# Design review: a nanobody against an anti-sigma factor antagonist

The surface covered by the binder was an acidic helix, along with the edge of a neighbouring strand and the loop that followed the helix. Exposed carboxylates ran along the helix, and a shallow hydrophobic patch lay between it and the strand. The target was an anti-sigma factor antagonist from Coriobacteriia, and the binder was a nanobody (VHH). Every structure and every effect on binding described here came from computation, not experiment.

Target sequence: MDVNIAVDYFGGEAVLKLGGHLNTNTAADLEEALEPVFERTNKVVLDFADLEYLSSAGLRVLVATQKRVTAAEGALRIVNASDDIREVFDITGLIDVFDVE

Starting nanobody: QVQLQESGGGLVQPGGSLRLSCAASGYDSGIKVMNWVRQAPGEGREWVSGISAKGKYSYYADSVKGRFTIARDNVKNTLYLLMDSLKSDDTAVYYCARPGEGDTGPGRYSYWGQGTQVTVSS

The two are predicted to dock like this:
Amino acid sequence: MDVNIAVDYFGGEAVLKLGGHLNTNTAADLEEALEPVFERTNKVVLDFADLEYLSSAGLRVLVATQKRVTAAEGALRIVNASDDIREVFDITGLIDVFDVE
Amino acid sequence: QVQLQESGGGLVQPGGSLRLSCAASGYDSGIKVMNWVRQAPGEGREWVSGISAKGKYSYYADSVKGRFTIARDNVKNTLYLLMDSLKSDDTAVYYCARPGEGDTGPGRYSYWGQGTQVTVSS
């Protein structure tokens, strides 16, 4: 299972559109895609419109991303999360950690 | 402890091509995110392109998208910038740069090369 990551930059923000599965095998792809992003901006939007699946490994990468953005005095927003993904955030208590719009 | 050395700059005509190289050496020269940054005379530094440590993800400033290509060879520990369709606005000193341990936020690079001059003029 693969993750597709497309990145665009708008108004000083990086928008990463995630598609497919964010799991143990693909969490490293998100970490790697973010490496050059943080060289350009500390304002990150993750667009989950096409994201089909999010595992515990994927959640750990999202938490690490939030910590990195916070350390850079920036902001992380998650947009277009499905109801299933929002439920995962609720169950894990992460809905209060992430800015889910 | 990391040393970066750019090469490949020069004088070219508009529409020409150049390939810049950046050789990395020294302690803590491990595989890290790498960037090209340029500075035109009298201007601030402008981020040009960046590439992930393993080279799978690369991104470009809008001003160079479609004309420049960043690449790396992690066996040779060398970063490249392939520059096509050069314009006079591309005239600048080009630097390779990377973060050090503890660097956070955009433009926070502990390691810089000395730069290589690219001049695009008729």
């Amino acid at each position: 299972m693969d993750v597709n990551i497309a990145v665009d930059y708008f108004g000083g923000e990086a928008v990463l559109k995630l598609g497919g599965h964010l799991n143990t095998n693909t969490a490293a792809d998100l970490e790697e895609a973010l490496e050059p992003v943080f060289e350009r901006t500390n304002k990150v939007v993750l667009d989950f419109a096409d994201l089909e699946y999010l595992s515990s490994a994927g959640l750990r990468v999202l938490v690490a991303t939030q910590k990195r953005v916070t350390a850079a005095e920036g902001a992380l927003r998650i947009v277009n999360a499905s109801d299933d993904i929002r439920e995962v955030f609720d169950i894990t208590g992460l809905i209060d950690v992430f800015d889910v719009e | 402890q990391v040393q970066l050395q750019e090469s490949g700059g020069g004088l070219v005509q508009p529409g020409g091509s150049l390939r810049l190289s950046c050789a990395a050496s020294g302690y803590d020269s491990g595989i890290k995110v790498m960037n090209w940054v340029r500075q035109a005379p009298g201007e601030g530094r402008e981020w040009v392109s960046g590439i992930s440590a393993k080279g799978k993800y690369s991104y470009y400033a809008d001003s160079v998208k479609g004309r420049f290509t960043i690449a790396r060879d992690n066996v040779k520990n060398t970063l490249y910038l392939l520059m096509d369709s050069l314009k006079s606005d591309d005239t600048a000193v080009y630097y390779c740069a990377r973060p050090g341990e503890g660097d956070t936020g955009p433009g926070r690079y502990s390691y810089w090369g000395q730069g290589t001059q690219v001049t695009v003029s008729s």

Residues were numbered sequentially along each chain, without an antibody numbering scheme. In the starting model, the binder's CDR2 gathered around target E32 and laid Y57 and Y59 across the hydrophobic patch, while CDR1 and CDR3 converged on target E39. Each candidate was made from the parent sequence, meaning the best design up to that point.

## CDR2 along the helix and its flanking contacts

Candidate 1 combined N35R and Y57M. Binder N35 in CDR1 had rested against target E39, while Y57 in CDR2 had covered target I5, D29, E32 and A33. The pair pushed predicted binding sharply downward. The complex could not be modelled reliably, so the new contacts were unknown. A flexible methionine may have been a poor replacement for a flat ring lying across the helix.

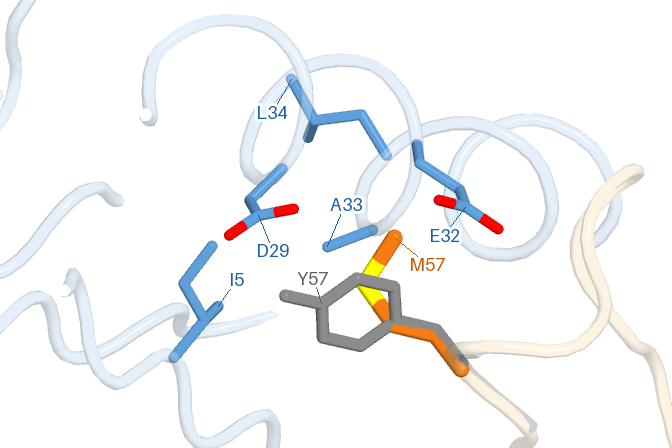
Y57M beside target I5, D29, E32 and A33, overlaid on the parent's pose, with the old side chain gray, the new one orange and target residues blue. The close-ups each come from a single predicted structure, whose polar contacts are dashed; only those that persist from model to model count as bonds in the text.

Candidate 2 placed lysines at the same sites, N35K and Y57K, replacing the amide beside target E39 and the ring beside target D29 and E32. Predicted affinity turned out far lower, and no dependable binding geometry emerged. Adding positive charge near the target's acids was apparently not enough, perhaps because these sites also required a particular shape.

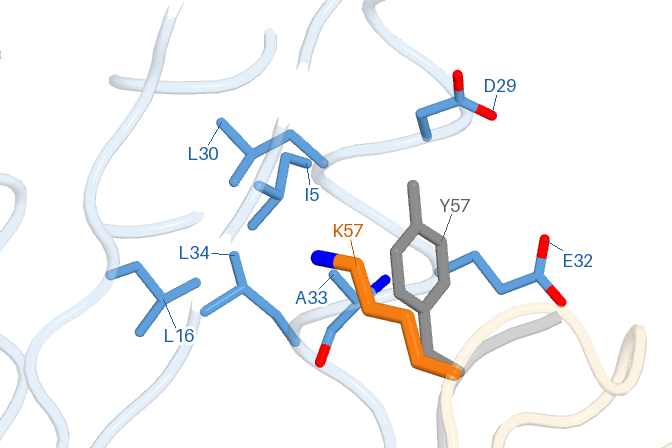
Y57K, overlaid on the parent's pose, among target I5, D29, E32 and A33.

Candidate 3 examined Y59F with P106Y. Binder Y59 had touched target V7, Y9, A33, P36 and V37 and hydrogen-bonded to the A33 backbone, while P106 in CDR3 had lain against target R40, T41 and N42. Modelled binding was greatly diminished, and the nanobody's placement became uncertain. Either the missing hydroxyl or the exchange of a loop-stiffening proline for a bulky ring could have been responsible.

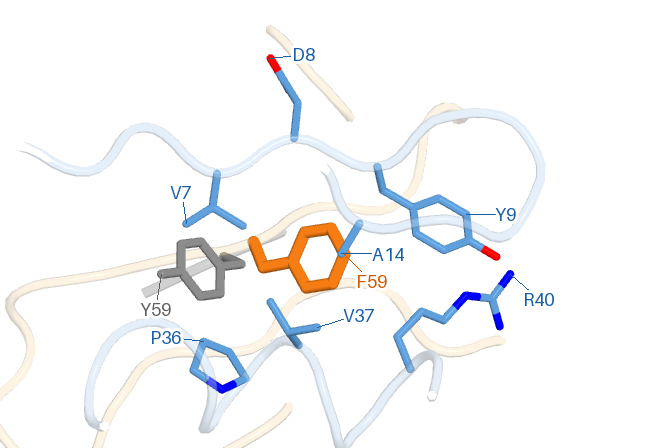
Y59F with target V7, Y9, P36 and V37.

Candidate 4 altered two CDR2 neighbours through K56R and Y57L. K56 had formed a salt bridge with target D29 and a backbone hydrogen bond to target E32, both of which Y57 also touched. The substitutions drove computed binding steeply down and left no trustworthy pose. Arginine preserved the charge, which cast some suspicion on the lost ring, although the two effects could not be separated.

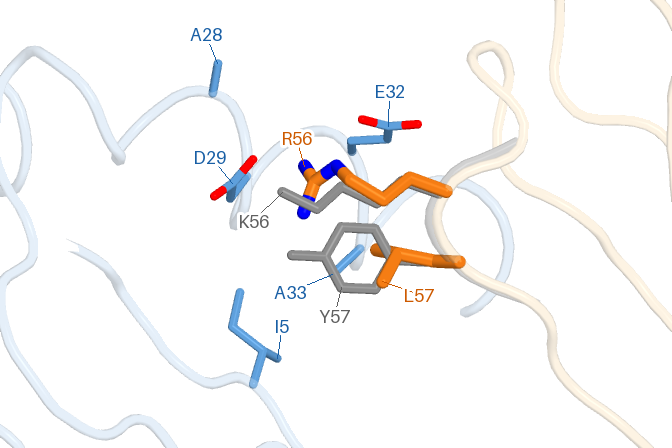
K56R and Y57L, overlaid on the parent's pose, near target I5, D29, E32 and A33.

Candidate 5 paired N35R with K56R, changing the contact with target E39 and the salt bridge to target D29. Expected affinity came out lower, with the interface unresolved. The loss was smaller than when either substitution had accompanied a change at Y57, which was consistent with a role for that ring. Even so, at least one arginine seemed to fit poorly.

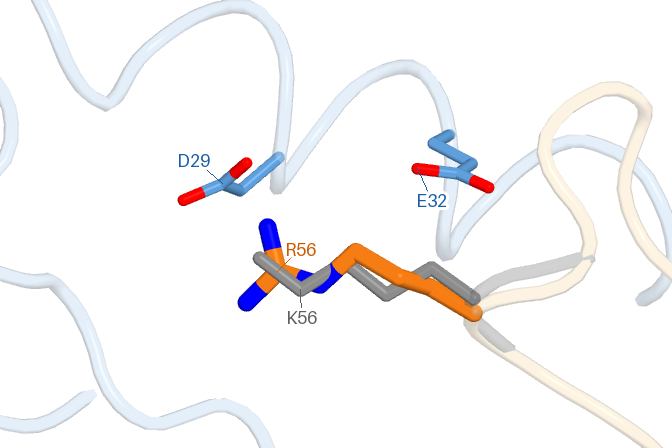
K56R beside target D29 and E32.

Candidate 6 tested Y59W and Y109P. Binder Y59 had spanned the patch between strand and helix, and Y109 in CDR3 had leaned on target E39 and hydrogen-bonded to its backbone. Predicted binding was severely weakened, and no contacts could be assigned with confidence. Tryptophan may have been too large for the patch, or proline may have distorted CDR3.

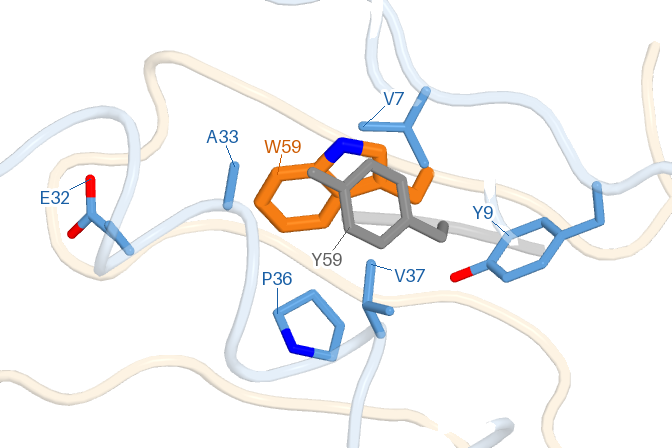
Y59W with target V7, Y9, A33, P36 and V37.

Candidate 7 introduced V33D and Y57V. Binder V33 in CDR1 had sat against target E35, P36 and E39, while Y57 had reached from the helix to target I5. Together the changes moved modelled binding downward, without a credible docked arrangement. An aspartate between two target glutamates would probably have been repelled, and valine lacked the ring's reach.

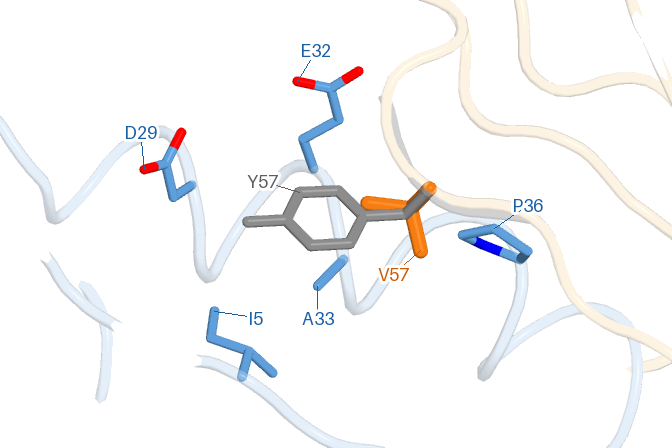
Y57V, overlaid on the parent's pose, with target I5, D29, E32 and A33.

Candidate 8 carried Y57T and G107R. Y57 had covered the helix around target A33, and G107 in CDR3 had made a backbone-to-backbone hydrogen bond with target E39. Computed affinity proved much lower, and the binding mode was unclear. Threonine offered little packing surface, and arginine may have disfavoured a backbone conformation open to glycine.

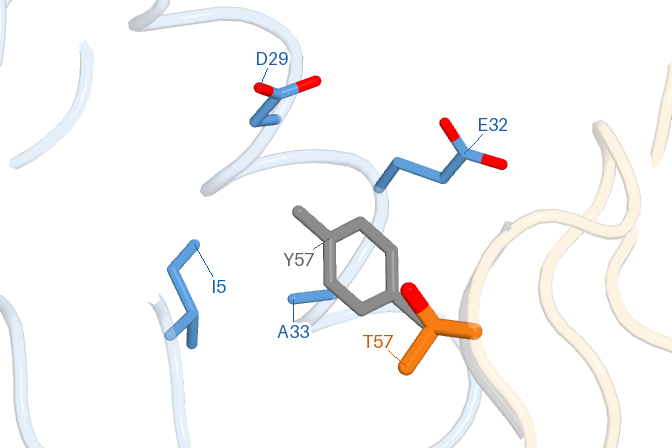
Y57T, overlaid on the parent's pose, facing target I5, D29, E32 and A33.

## The strand edge and the CDR2 turn

Candidate 9 examined Y59N with G105E. Y59 had bridged target V7 and Y9 on the strand and A33, P36 and V37 on the helix, whereas G105 in CDR3 had only grazed target F38 and A72. Predicted binding was essentially unaffected, and the parent sequence was kept.

N59 hydrogen-bonded to target Y9 and the backbone of target P36 and rested against both residues, while E105 found no lasting partner. Binder V33 and S52 lost contact with target P36, and Y109 lost its hydrogen bond to target E39. The new polar bonds may have offset these losses, suggesting that position 59 did not strictly need a ring.

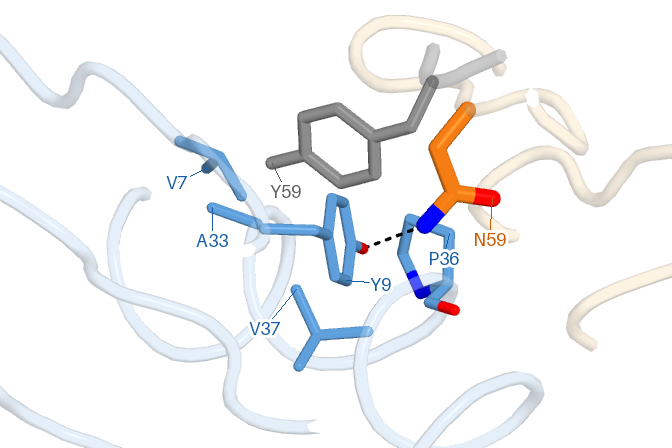
Y59N among target V7, Y9, A33, P36 and V37.

Candidate 10 brought in two tyrosines, S52Y and P99Y. S52 in CDR2 had hydrogen-bonded to target E32 and touched target P36, and P99 in CDR3 had rested on target E39. The pair sent expected binding far downward, with no reliable structure to inspect. Serine sat close against the helix, where a tyrosine probably had too little room.

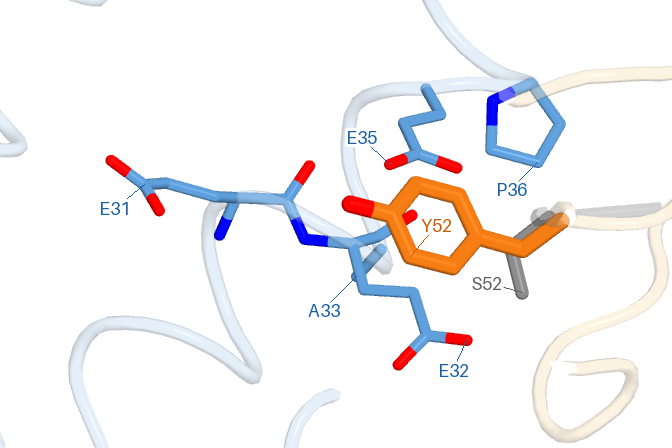
S52Y, overlaid on the parent's pose, against target E32, A33, E35 and P36.

Candidate 11 combined N35G with Y59F, removing the side chain that met target E39 and the hydroxyl available to the backbone of target A33. Modelled affinity turned out lower, and the pose was uncertain. Both candidates containing F59 had now lost ground, hinting that a polar group mattered there, though each carried a second change.

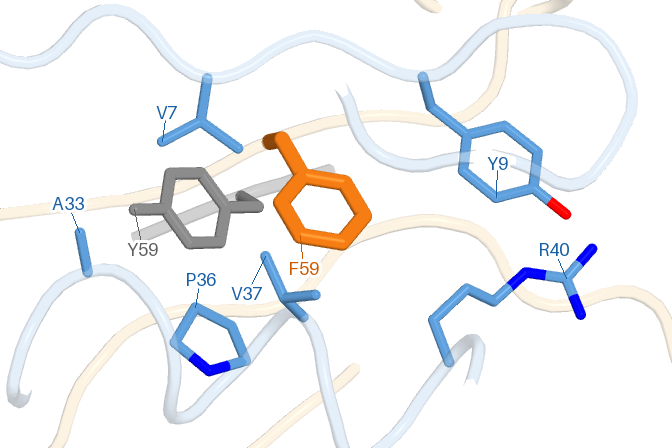
Y59F near target V7, Y9, A33, P36 and V37.

Candidate 12 tested S52R and K54Y. Both original residues had touched target E32 and hydrogen-bonded to it, K54 through its backbone. Computed binding was heavily reduced, and the new side chains could not be placed with any certainty. As with S52Y, crowding at position 52 was a plausible cause, even with a charge complementary to the glutamate.

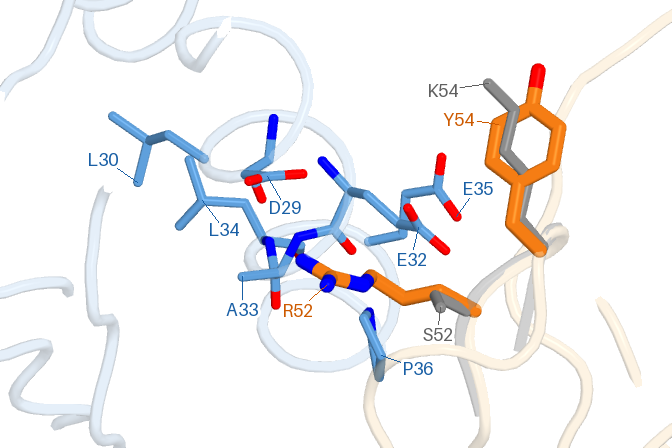
S52R and K54Y, overlaid on the parent's pose, around target D29, E32, E35 and P36.

Candidate 13 carried G55K and Y59G. The backbone of binder G55 had hydrogen-bonded to target E32, and Y59 had filled the patch beside the strand. These substitutions pushed predicted binding down, and no convincing complex resulted. Glycine at 59 could supply neither tyrosine's packing nor asparagine's side-chain bonds, and lysine at 55 may have strained the turn.

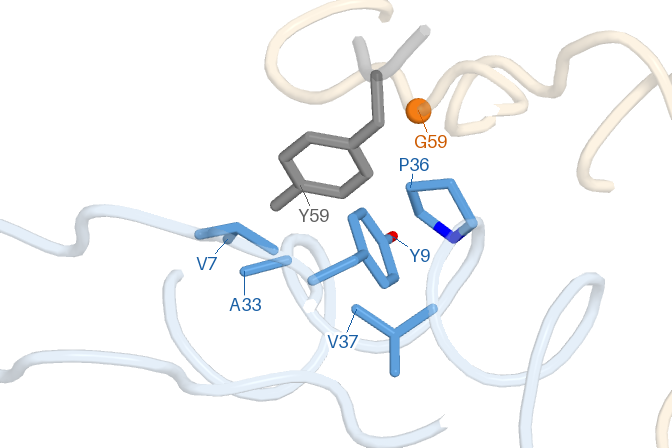
Y59G beside target V7, Y9, A33, P36 and V37.

## CDR3 and CDR2 at opposite ends of the helix

Candidate 14, still made from the starting nanobody, combined K32R and P99R. Binder K32 in CDR1 had made no consistent contact with the target, and P99 had lain against target E39. Predicted affinity turned out far higher, and this candidate became the parent sequence.

R99 kept the packing against target E39 and added a salt bridge to it, while R32 remained without a steady partner. Binder P106 lost contact with target N42, and Y109 lost its hydrogen bond to the target E39 backbone. Pairing a long cation with the glutamate was the most visible explanation, but an indirect contribution from K32R could not be excluded.

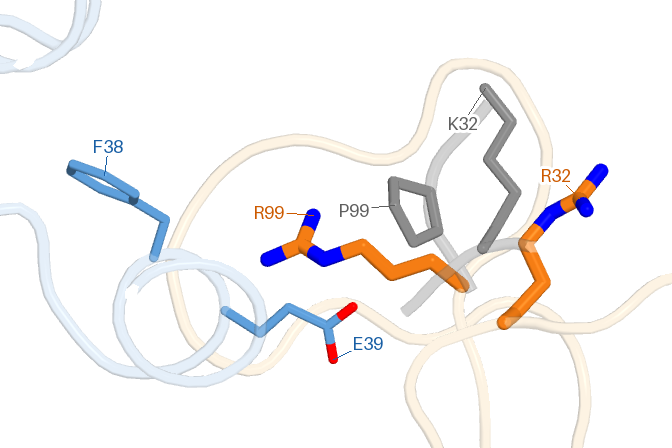
P99R and K32R with target F38 and E39.

Candidate 15 examined Y57F and R99K in the new parent sequence. Y57 had covered target I5, D29, E32 and A33, and R99 had held the salt bridge to target E39. Modelled binding was about the same, so neither substitution was adopted from this candidate.

F57 kept the tyrosine's partners, suggesting that the hydroxyl was dispensable, and binder Y59 gained packing against target A33 relative to the parent. K99 still touched target E39 but formed no salt bridge. Either that bridge mattered less than it had seemed, or a gain from phenylalanine masked its loss.

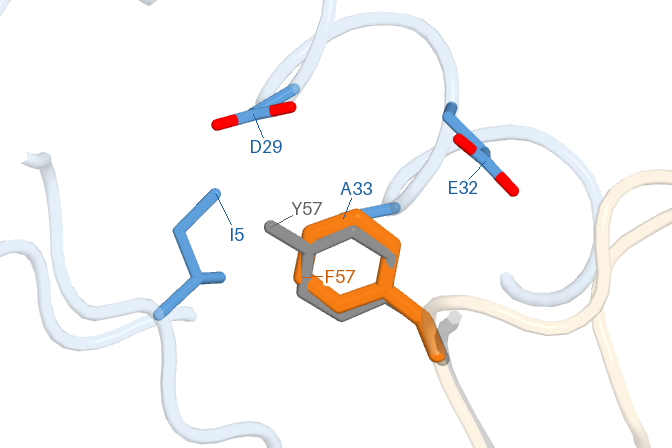
Y57F against target I5, D29, E32 and A33.

Candidate 16 paired Y57F with R108E. Y57 again began against target I5, D29, E32 and A33, while R108 in CDR3 had no persistent target contact. The pair pushed computed binding upward, and both substitutions were carried forward.

F57 preserved the ring's contacts, and E108 did not engage the target steadily. Binder K56 gained packing against target D29, while R99 lost its salt bridge to target E39, so that bridge was evidently not essential in the model. The contacts did not clearly explain the gain. A more hydrophobic ring or an indirect effect on CDR3 could have contributed.

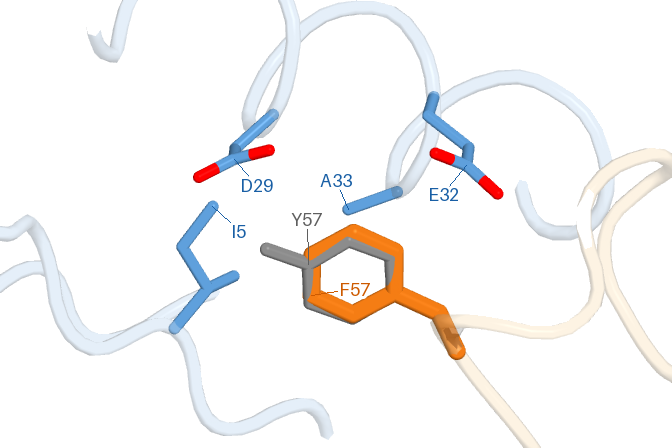
Y57F with target I5, D29, E32 and A33 around it.

## The whole interface

Candidate 16 was the best design overall. It carried K32R, Y57F, P99R and R108E and was predicted to bind far better than the starting nanobody.

Final nanobody: QVQLQESGGGLVQPGGSLRLSCAASGYDSGIRVMNWVRQAPGEGREWVSGISAKGKFSYYADSVKGRFTIARDNVKNTLYLLMDSLKSDDTAVYYCARRGEGDTGPGEYSYWGQGTQVTVSS

Its interface was modelled with confidence. CDR2 still gripped target D29 and E32, and binder N35 now hydrogen-bonded to target E39. From the framework, W47 rested on target R40 and K65 formed a salt bridge with target D8.

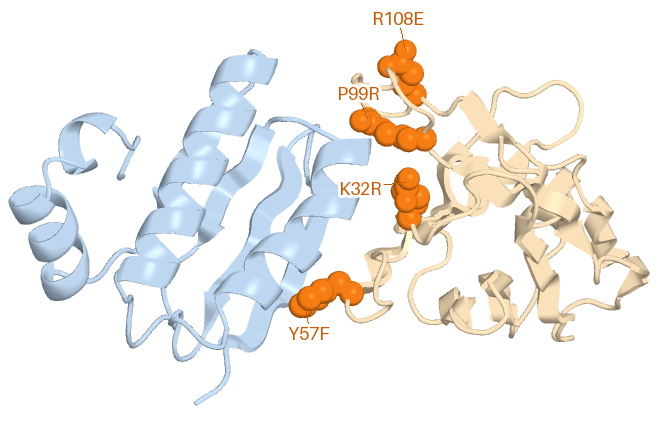
The final complex, with the target pale blue, the binder pale orange and the side chains that differ from the start as orange spheres.

Because substitutions always came in pairs, preferences at single positions remained inferences. In CDR2, the predictions favored an aromatic ring at binder position 57, either phenylalanine or tyrosine, over target I5, D29, E32 and A33. At 59 they favored tyrosine and tolerated asparagine, both of which hydrogen-bonded to the helix backbone. They also favored keeping the small S52 and the K54 to K56 turn around target E32, with K56 paired to target D29.

Around target E39, the predictions favored a long, positively charged side chain at binder position 99, with V33, N35, P106 and G107 left in place. Predicted binding fell in every candidate with a non-aromatic residue at 57, a bulky one at 52, a replacement for N35, or phenylalanine, tryptophan or glycine at 59. Despite the acidic surface, candidates that added positive charge at 35, 52, 55, 57 or 107 all fared worse. The predictions favored added positive charge only at 99, with the close fit of CDR2 against the helix preserved.